# Side-chain swaps in a nanobody against a deazaflavin-dependent oxidoreductase

An aspartate on one of the target's helices marked out the site, engaging three side chains of the starting nanobody through a salt bridge and hydrogen bonds. The target was a nitroreductase family deazaflavin-dependent oxidoreductase from Actinomycetes. Every structure and outcome described here was a model's prediction, and none came from experiment.

Target sequence: MRVEHQGCYAIVASLGGAPTHPAWYYNVQAHPHVELQDGPISRDMIAREVEGAEKAMWWQRAVAAWPDYDEYQKNTDRIIPVFVLEPVAT

Starting nanobody: QVQLVESGGGSVQAGGSLRLSCAASGYTSSTAIYAWFRQAPGKGDERVAVISSYTGYINYADSVKGRFTISQDNAKNTVYLQMNSLKPEDTALYYCASFDDDTFPGFEFNWGQGTQVTVSS

Structure prediction before any mutation:
Amino acid sequence: MRVEHQGCYAIVASLGGAPTHPAWYYNVQAHPHVELQDGPISRDMIAREVEGAEKAMWWQRAVAAWPDYDEYQKNTDRIIPVFVLEPVAT
Amino acid sequence: QVQLVESGGGSVQAGGSLRLSCAASGYTSSTAIYAWFRQAPGKGDERVAVISSYTGYINYADSVKGRFTISQDNAKNTVYLQMNSLKPEDTALYYCASFDDDTFPGFEFNWGQGTQVTVSS
Repeated sequence: MRVEHQGCYAIVASLGGAPTHPAWYYNVQAHPHVELQDGPISRDMIAREVEGAEKAMWWQRAVAAWPDYDEYQKNTDRIIPVFVLEPVAT
Repeated sequence: QVQLVESGGGSVQAGGSLRLSCAASGYTSSTAIYAWFRQAPGKGDERVAVISSYTGYINYADSVKGRFTISQDNAKNTVYLQMNSLKPEDTALYYCASFDDDTFPGFEFNWGQGTQVTVSS
């Protein structure tokens, strides 16, 4: 699902509501410089894990794109993480 | 690269049933999410059903809840949509999509080309 706002993107570590984070969550946490493929275009991005009010705003955008994220969160005790991907400055 | 091929469409009278299949070639991920979409003439896409067998998650659009059942056979890499009590309003091009929630790069669903379902009164 594409969750985009003003050149930034959100990625949601939902793994369909599974009780553990997906493996890529830990990889991105340790190595936040990532390459994002968006159709034919590949961009270097920096991932930043969001919390609090910023997470709530991005969560609402994510649910607008894929409403099932709310159901995934209800089905697990873990707090589903969200990263925001920001463009690398040139 | 995943390819999705739908089959099982056709014409039925209202109240009838059809079973759609979505065969995924070369795809072995148990964490993939599959969805059925439909596009009626002159309307936008509607997501009708979602399945993830990894978590046991299933969800339906309100318009089909109780009439449609999504299922998955991992041994055959195939997702099914059983459509019962069909109505003329269910007439649409039905297509499947997949997305692997455990794979980081990219945002795009893999899309099938679709199978036509026509329900006559």

Residues were numbered sequentially along each chain, without an antibody numbering scheme. All swaps were in the binder.

## Tyr57→Leu and Thr103→Ser

In CDR2, Tyr57 hydrogen-bonded to that aspartate, target Asp68, and lay against Glu71 and Tyr72; in CDR3, Thr103 grazed target Trp24. When Tyr57→Leu and Thr103→Ser were tried, predicted binding rose sharply, and this mutant became the current lead.

Leu57 left Asp68 and rested on target Glu71, Tyr72 and Asn75, while binder Ser52 gained a hydrogen bond to the target's Gly16 backbone. Ser103 remained peripheral. The smaller leucine may have let CDR2 settle closer, although the pairing left the credit unassigned.

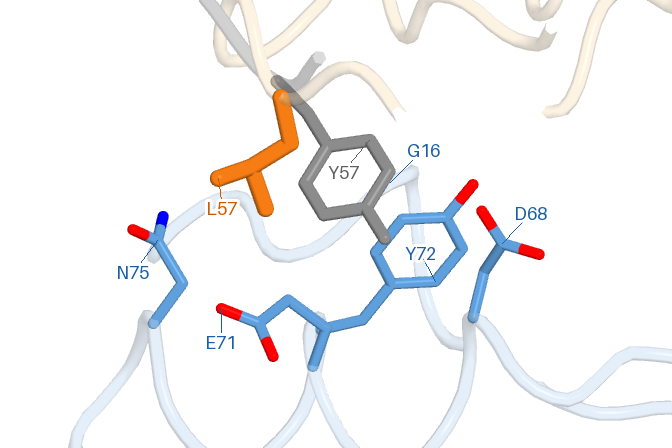
Tyr57→Leu (old side chain gray, new orange) with target Gly16, Asp68, Glu71, Tyr72 and Asn75 (blue). Dashes in these pictures mark polar contacts in a single prediction; the discussion ignores those that don't recur across predictions.

## Phe99→Leu

Phe99→Leu altered a CDR3 residue with no lasting target contact. In the computational screen, it was predicted to weaken binding and was dropped. Leu99 also stayed clear of the target, but binder Asp101 lost hydrogen bonds to target Ser14 and Leu15, suggesting an indirect effect on loop shape.

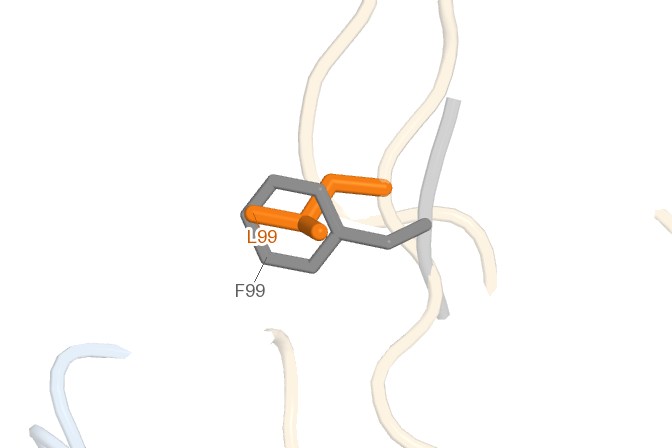
Phe99→Leu, with no target residue near enough to draw.

## Leu57→Tyr, Phe107→Asn and Phe109→Ile

This mutant restored Tyr57 beside the target helix and introduced Asn107 and Ile109. Phe107 had covered target Arg2, Ile11, Leu36 and Leu85, and Phe109 had met target Met1 and Trp66. On this prediction, the swaps would make binding far weaker. No reliable pose emerged, so lost aromatic packing remained only a possible cause.

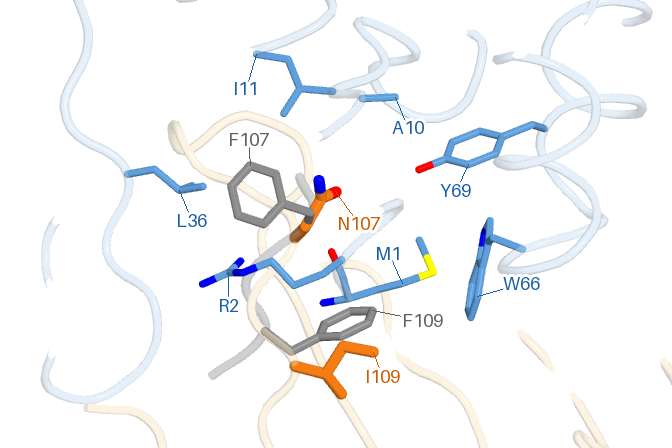
Phe107→Asn and Phe109→Ile near target Met1, Ile11, Leu36 and Trp66.

## Phe107→Glu

Phe107→Glu put a charge in place of the ring covering that largely hydrophobic patch. Were the binder to take it on, the expected result would be improved binding, and the mutant became the current lead.

Glu107 kept only the backbone hydrogen bond to target Met1, but binder Pro105 reached target Val28, and binder Gly106 formed a backbone hydrogen bond to target Arg2. Removing the ring perhaps allowed CDR3 to reseat.

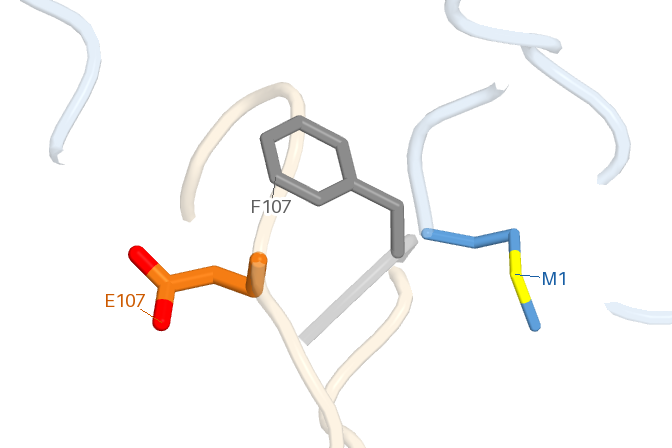
Phe107→Glu beside target Met1, with the old binder overlaid on the new pose.

## Ala32→Gly, Tyr54→Arg and Phe99→Leu

Before Ala32→Gly, Tyr54→Arg and Phe99→Leu were combined, Ala32 in CDR1 had no stable target contact, Tyr54 touched target Leu15, and Phe99 now touched target Met1. The model classed the mutant as strongly affinity-enhancing, and it became the current lead.

Arg54 spanned target Leu15 and Ala18, plausibly using its long aliphatic stem. Leu99 retained Met1, and Gly32 stayed off the interface. Leu99 had been unfavorable alone, so either its companions outweighed it or its context had changed.

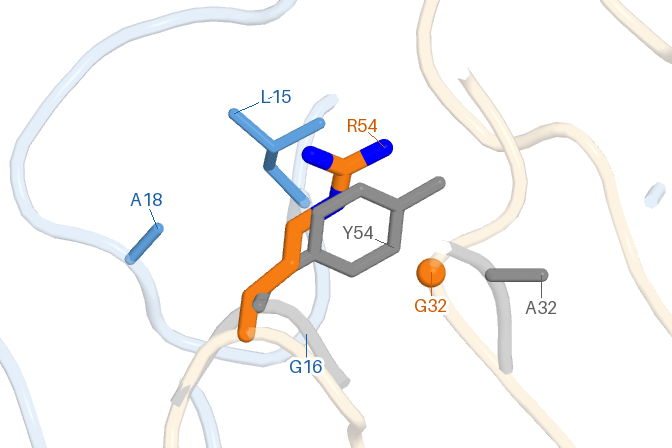
Tyr54→Arg and Ala32→Gly with target Leu15, Gly16 and Ala18.

## Arg54→Leu and Asn59→Leu

Leucines replaced Arg54, which lay on target Leu15 and Ala18, and Asn59, which hydrogen-bonded to target Asp68. The modelled interface was plausibly far less stable, and the mutant could not be placed with confidence. Leucine's side chain cannot hydrogen-bond to aspartate, but neither swap could be blamed individually.

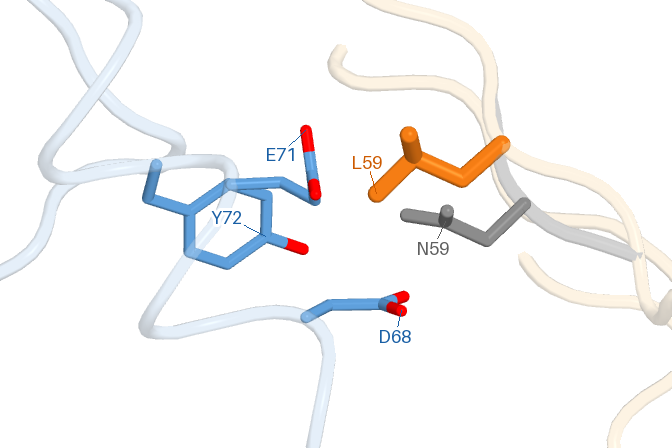
Asn59→Leu near target Asp68, Glu71 and Tyr72.

## Leu57→Tyr

Leu57 now rested on target Tyr72 and Asn75. With Leu57→Tyr tried alone, binding dropped steeply, according to the model. Tyrosine recovered its hydrogen bond to target Asp68, but binder Ser52 and Thr55 lost contacts with target Gly16 and Gly17. The larger ring apparently cost more at that loop than it gained at the helix.

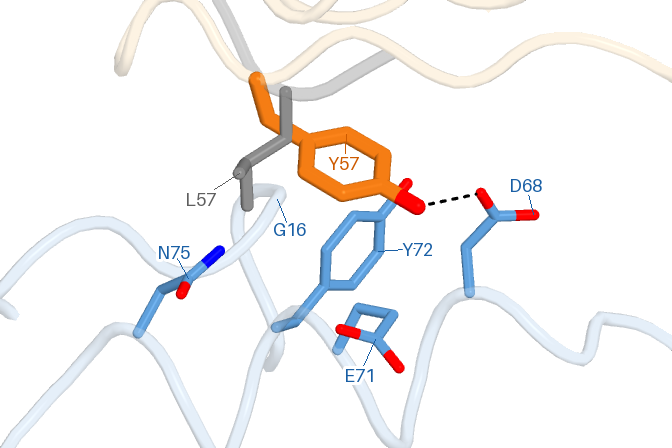
Leu57→Tyr among target Gly16, Asp68, Glu71, Tyr72 and Asn75.

## Val50→Arg

Val50→Arg replaced a small CDR2 side chain lying against target Trp66. The screen predicted much weaker binding. Arg50 formed salt bridges with target Asp68 and Glu71, yet the pose shifted and binder Ser52 lost target Gly16. Accommodating the long side chain probably displaced CDR2.

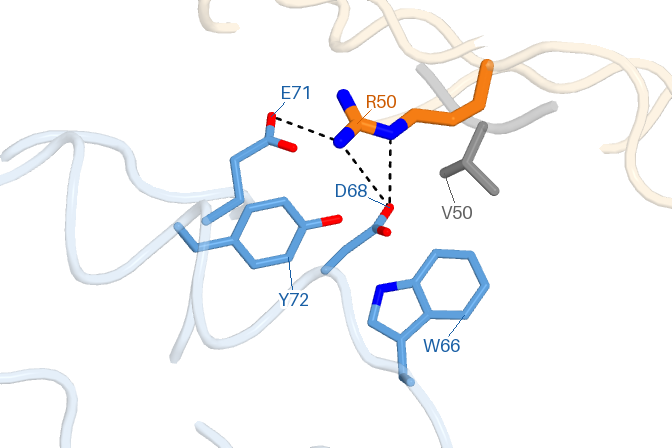
Val50→Arg with target Trp66, Asp68, Glu71 and Tyr72.

## Asp101→Arg, Pro105→Arg and Glu107→Tyr

This mutant introduced Arg101, Arg105 and Tyr107. Asp101 had contacted target Leu15 and Trp24, Pro105 target Trp24, Val28 and Val34, and Glu107 the target's Met1 backbone. On this prediction, binding would be far weaker. No dependable pose was found; arginine may have been too large and polar for the proline's hydrophobic seat.

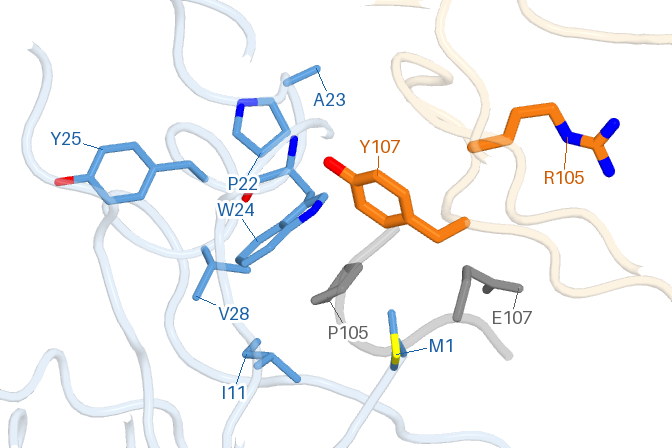
Glu107→Tyr and Pro105→Arg overlaid on the earlier pose, near target Met1, Trp24 and Val28.

## Phe104→Ser and Gly106→Ser

Serines replaced Phe104, which only brushed target Trp24, and Gly106, whose backbone bonded to target Arg2. Were the binder to adopt both, the predicted result would be weaker binding. Ser104 still brushed Trp24, Ser106 held no contact, and binder Pro105 left target Val28 and Val34. The turn may have depended on glycine's flexibility.

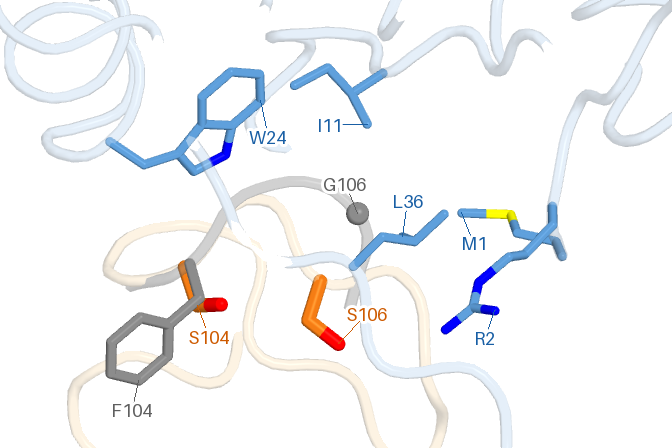
Gly106→Ser and Phe104→Ser near target Arg2, Ile11 and Trp24.

## Ser52→Asp and Gly106→Leu

Ser52→Asp and Gly106→Leu altered residues hydrogen-bonded to target Gly16 and Arg2, respectively. The prediction marked the mutant as strongly affinity-lowering. Its placement was uncertain, leaving crowding at either small residue a conjecture.

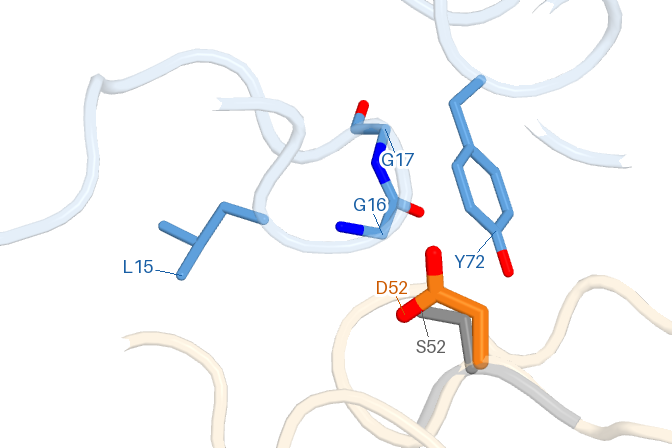
Ser52→Asp overlaid on the earlier pose, beside target Leu15, Gly16, Gly17 and Tyr72.

## Phe104→Tyr, Gly106→Asp and Glu107→Asp

Tyr104, Asp106 and Asp107 entered the stretch that skimmed target Trp24 and made backbone bonds to Arg2 and Met1. The computed interface was plausibly much less stable. No trustworthy pose explained this, though adjacent aspartates might have strained the turn.

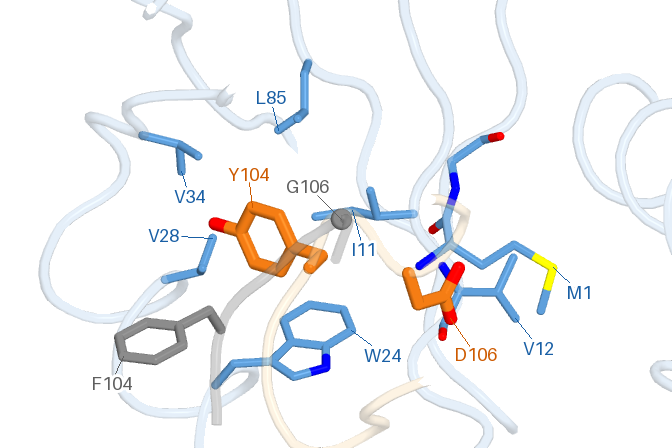
Gly106→Asp and Phe104→Tyr overlaid on the earlier pose, near target Arg2, Trp24 and Val28.

## Phe109→Arg

Phe109 lay against target Met1 and Trp66. When Phe109→Arg was tried, modelled binding fell sharply. Arg109 found no steady partner, and binder Pro105 lost target Val28 and Val34. The nonpolar ring had probably anchored this end of CDR3.

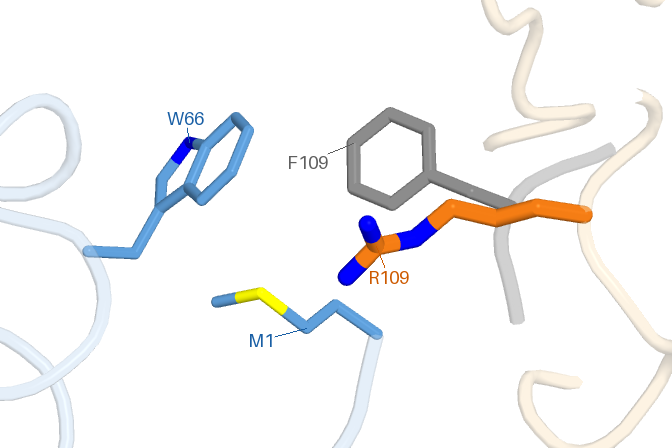
Phe109→Arg beside target Met1 and Trp66.

## Asp101→Ser

Asp101→Ser shortened a residue that touched target Leu15 and bonded through its backbone to target Trp24. In the screen, it was predicted to weaken binding greatly. Ser101 kept both interactions, so its own contacts offered no explanation. Losses elsewhere, including binder Leu99 against target Met1, hinted at wider rearrangement.

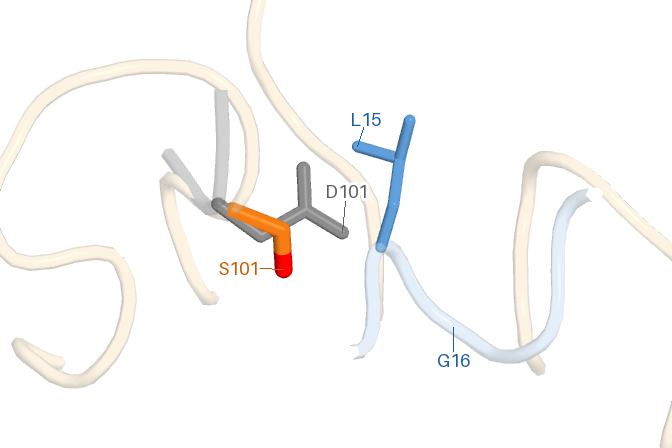
Asp101→Ser near target Leu15 and Gly16.

## Arg54→Tyr

Arg54→Tyr reverted the residue spanning target Leu15 and Ala18. On this prediction, the swap would make binding weaker. Tyr54 reached only Leu15, and binder Ser52 no longer nestled against target Gly16. This isolated a contribution from arginine, whose flexibility likely suited the loop.

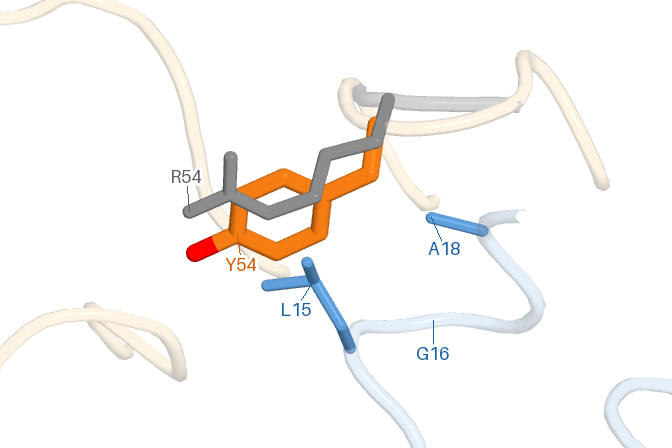
Arg54→Tyr with target Leu15, Gly16 and Ala18.

## Gly106→Asp

Gly106→Asp added a side chain where the backbone bonded to target Arg2. Were the binder to carry it, a large loss of binding would be expected. Asp106 made no lasting contact, and binder Glu108 lost its salt bridge to Arg2. Every mutant replacing this glycine had fared worse, consistent with a turn intolerant of side chains.

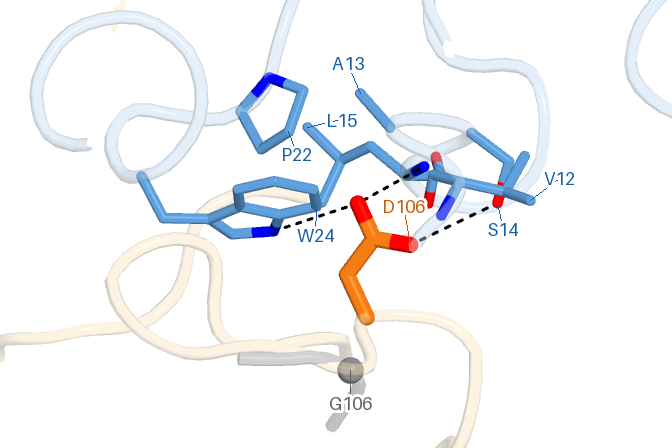
Gly106→Asp near target Ser14, Leu15 and Trp24, with the old binder overlaid on the new pose.

## Arg54→Tyr and Glu107→Phe

Arg54→Tyr and Glu107→Phe restored aromatics at positions contacting target Leu15 and Ala18, and target Met1, respectively. The model rated the mutant strongly affinity-lowering. Phe107 regained its hydrophobic patch, but Tyr54 missed Ala18 and binder Pro105 lost target Val28. The decline exceeded that for Tyr54 alone, suggesting that Phe107 encouraged a poorer loop arrangement.

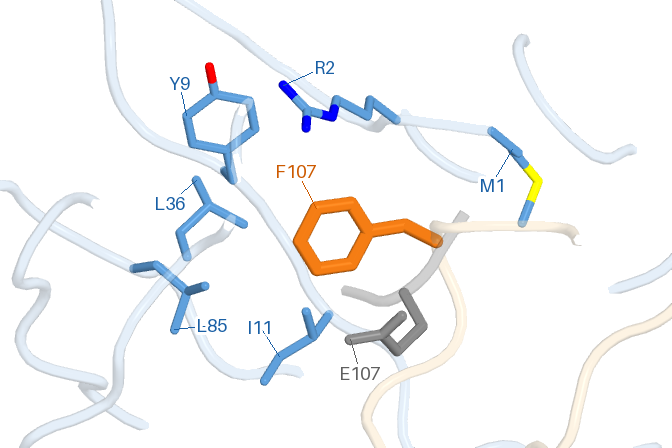
Glu107→Phe near target Arg2, Ile11, Leu36 and Leu85, with the old binder overlaid on the new pose.

## What the target asked of a binder

The best design carried Ala32→Gly, Tyr54→Arg, Tyr57→Leu, Phe99→Leu, Thr103→Ser and Phe107→Glu. It was predicted to bind far better than the start, with a confidently modelled interface.

Final sequence: QVQLVESGGGSVQAGGSLRLSCAASGYTSSTGIYAWFRQAPGKGDERVAVISSRTGLINYADSVKGRFTISQDNAKNTVYLQMNSLKPEDTALYYCASLDDDSFPGEEFNWGQGTQVTVSS

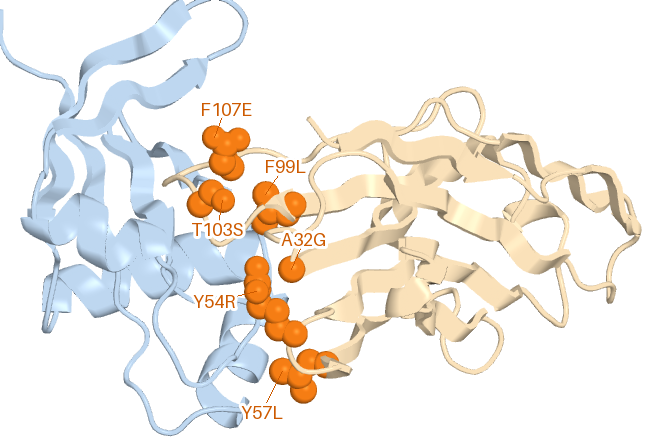
The final complex, with the target pale blue, the binder pale orange and changed side chains as orange spheres.

The predictions favored a CDR2 fitted closely to the target's Leu15–Ala18 loop through small, polar Ser52 and Thr55 and flexible Arg54, with leucine preferred to tyrosine at 57. Binder Arg47 and Asn59 supplied charged and polar partners for target Asp68, while nonpolar Val50 and Phe109 covered target Trp66.

In CDR3, they favored keeping Asp101 beside target Leu15, Pro105 against target Trp24, Val28 and Val34, and glycine at 106. Glutamate was preferred to phenylalanine at 107, and binder Glu108 paired with target Arg2. The predictions disfavored arginine at 50 or 109 and, more generally, bulky side chains that won contacts of their own while unseating their neighbors.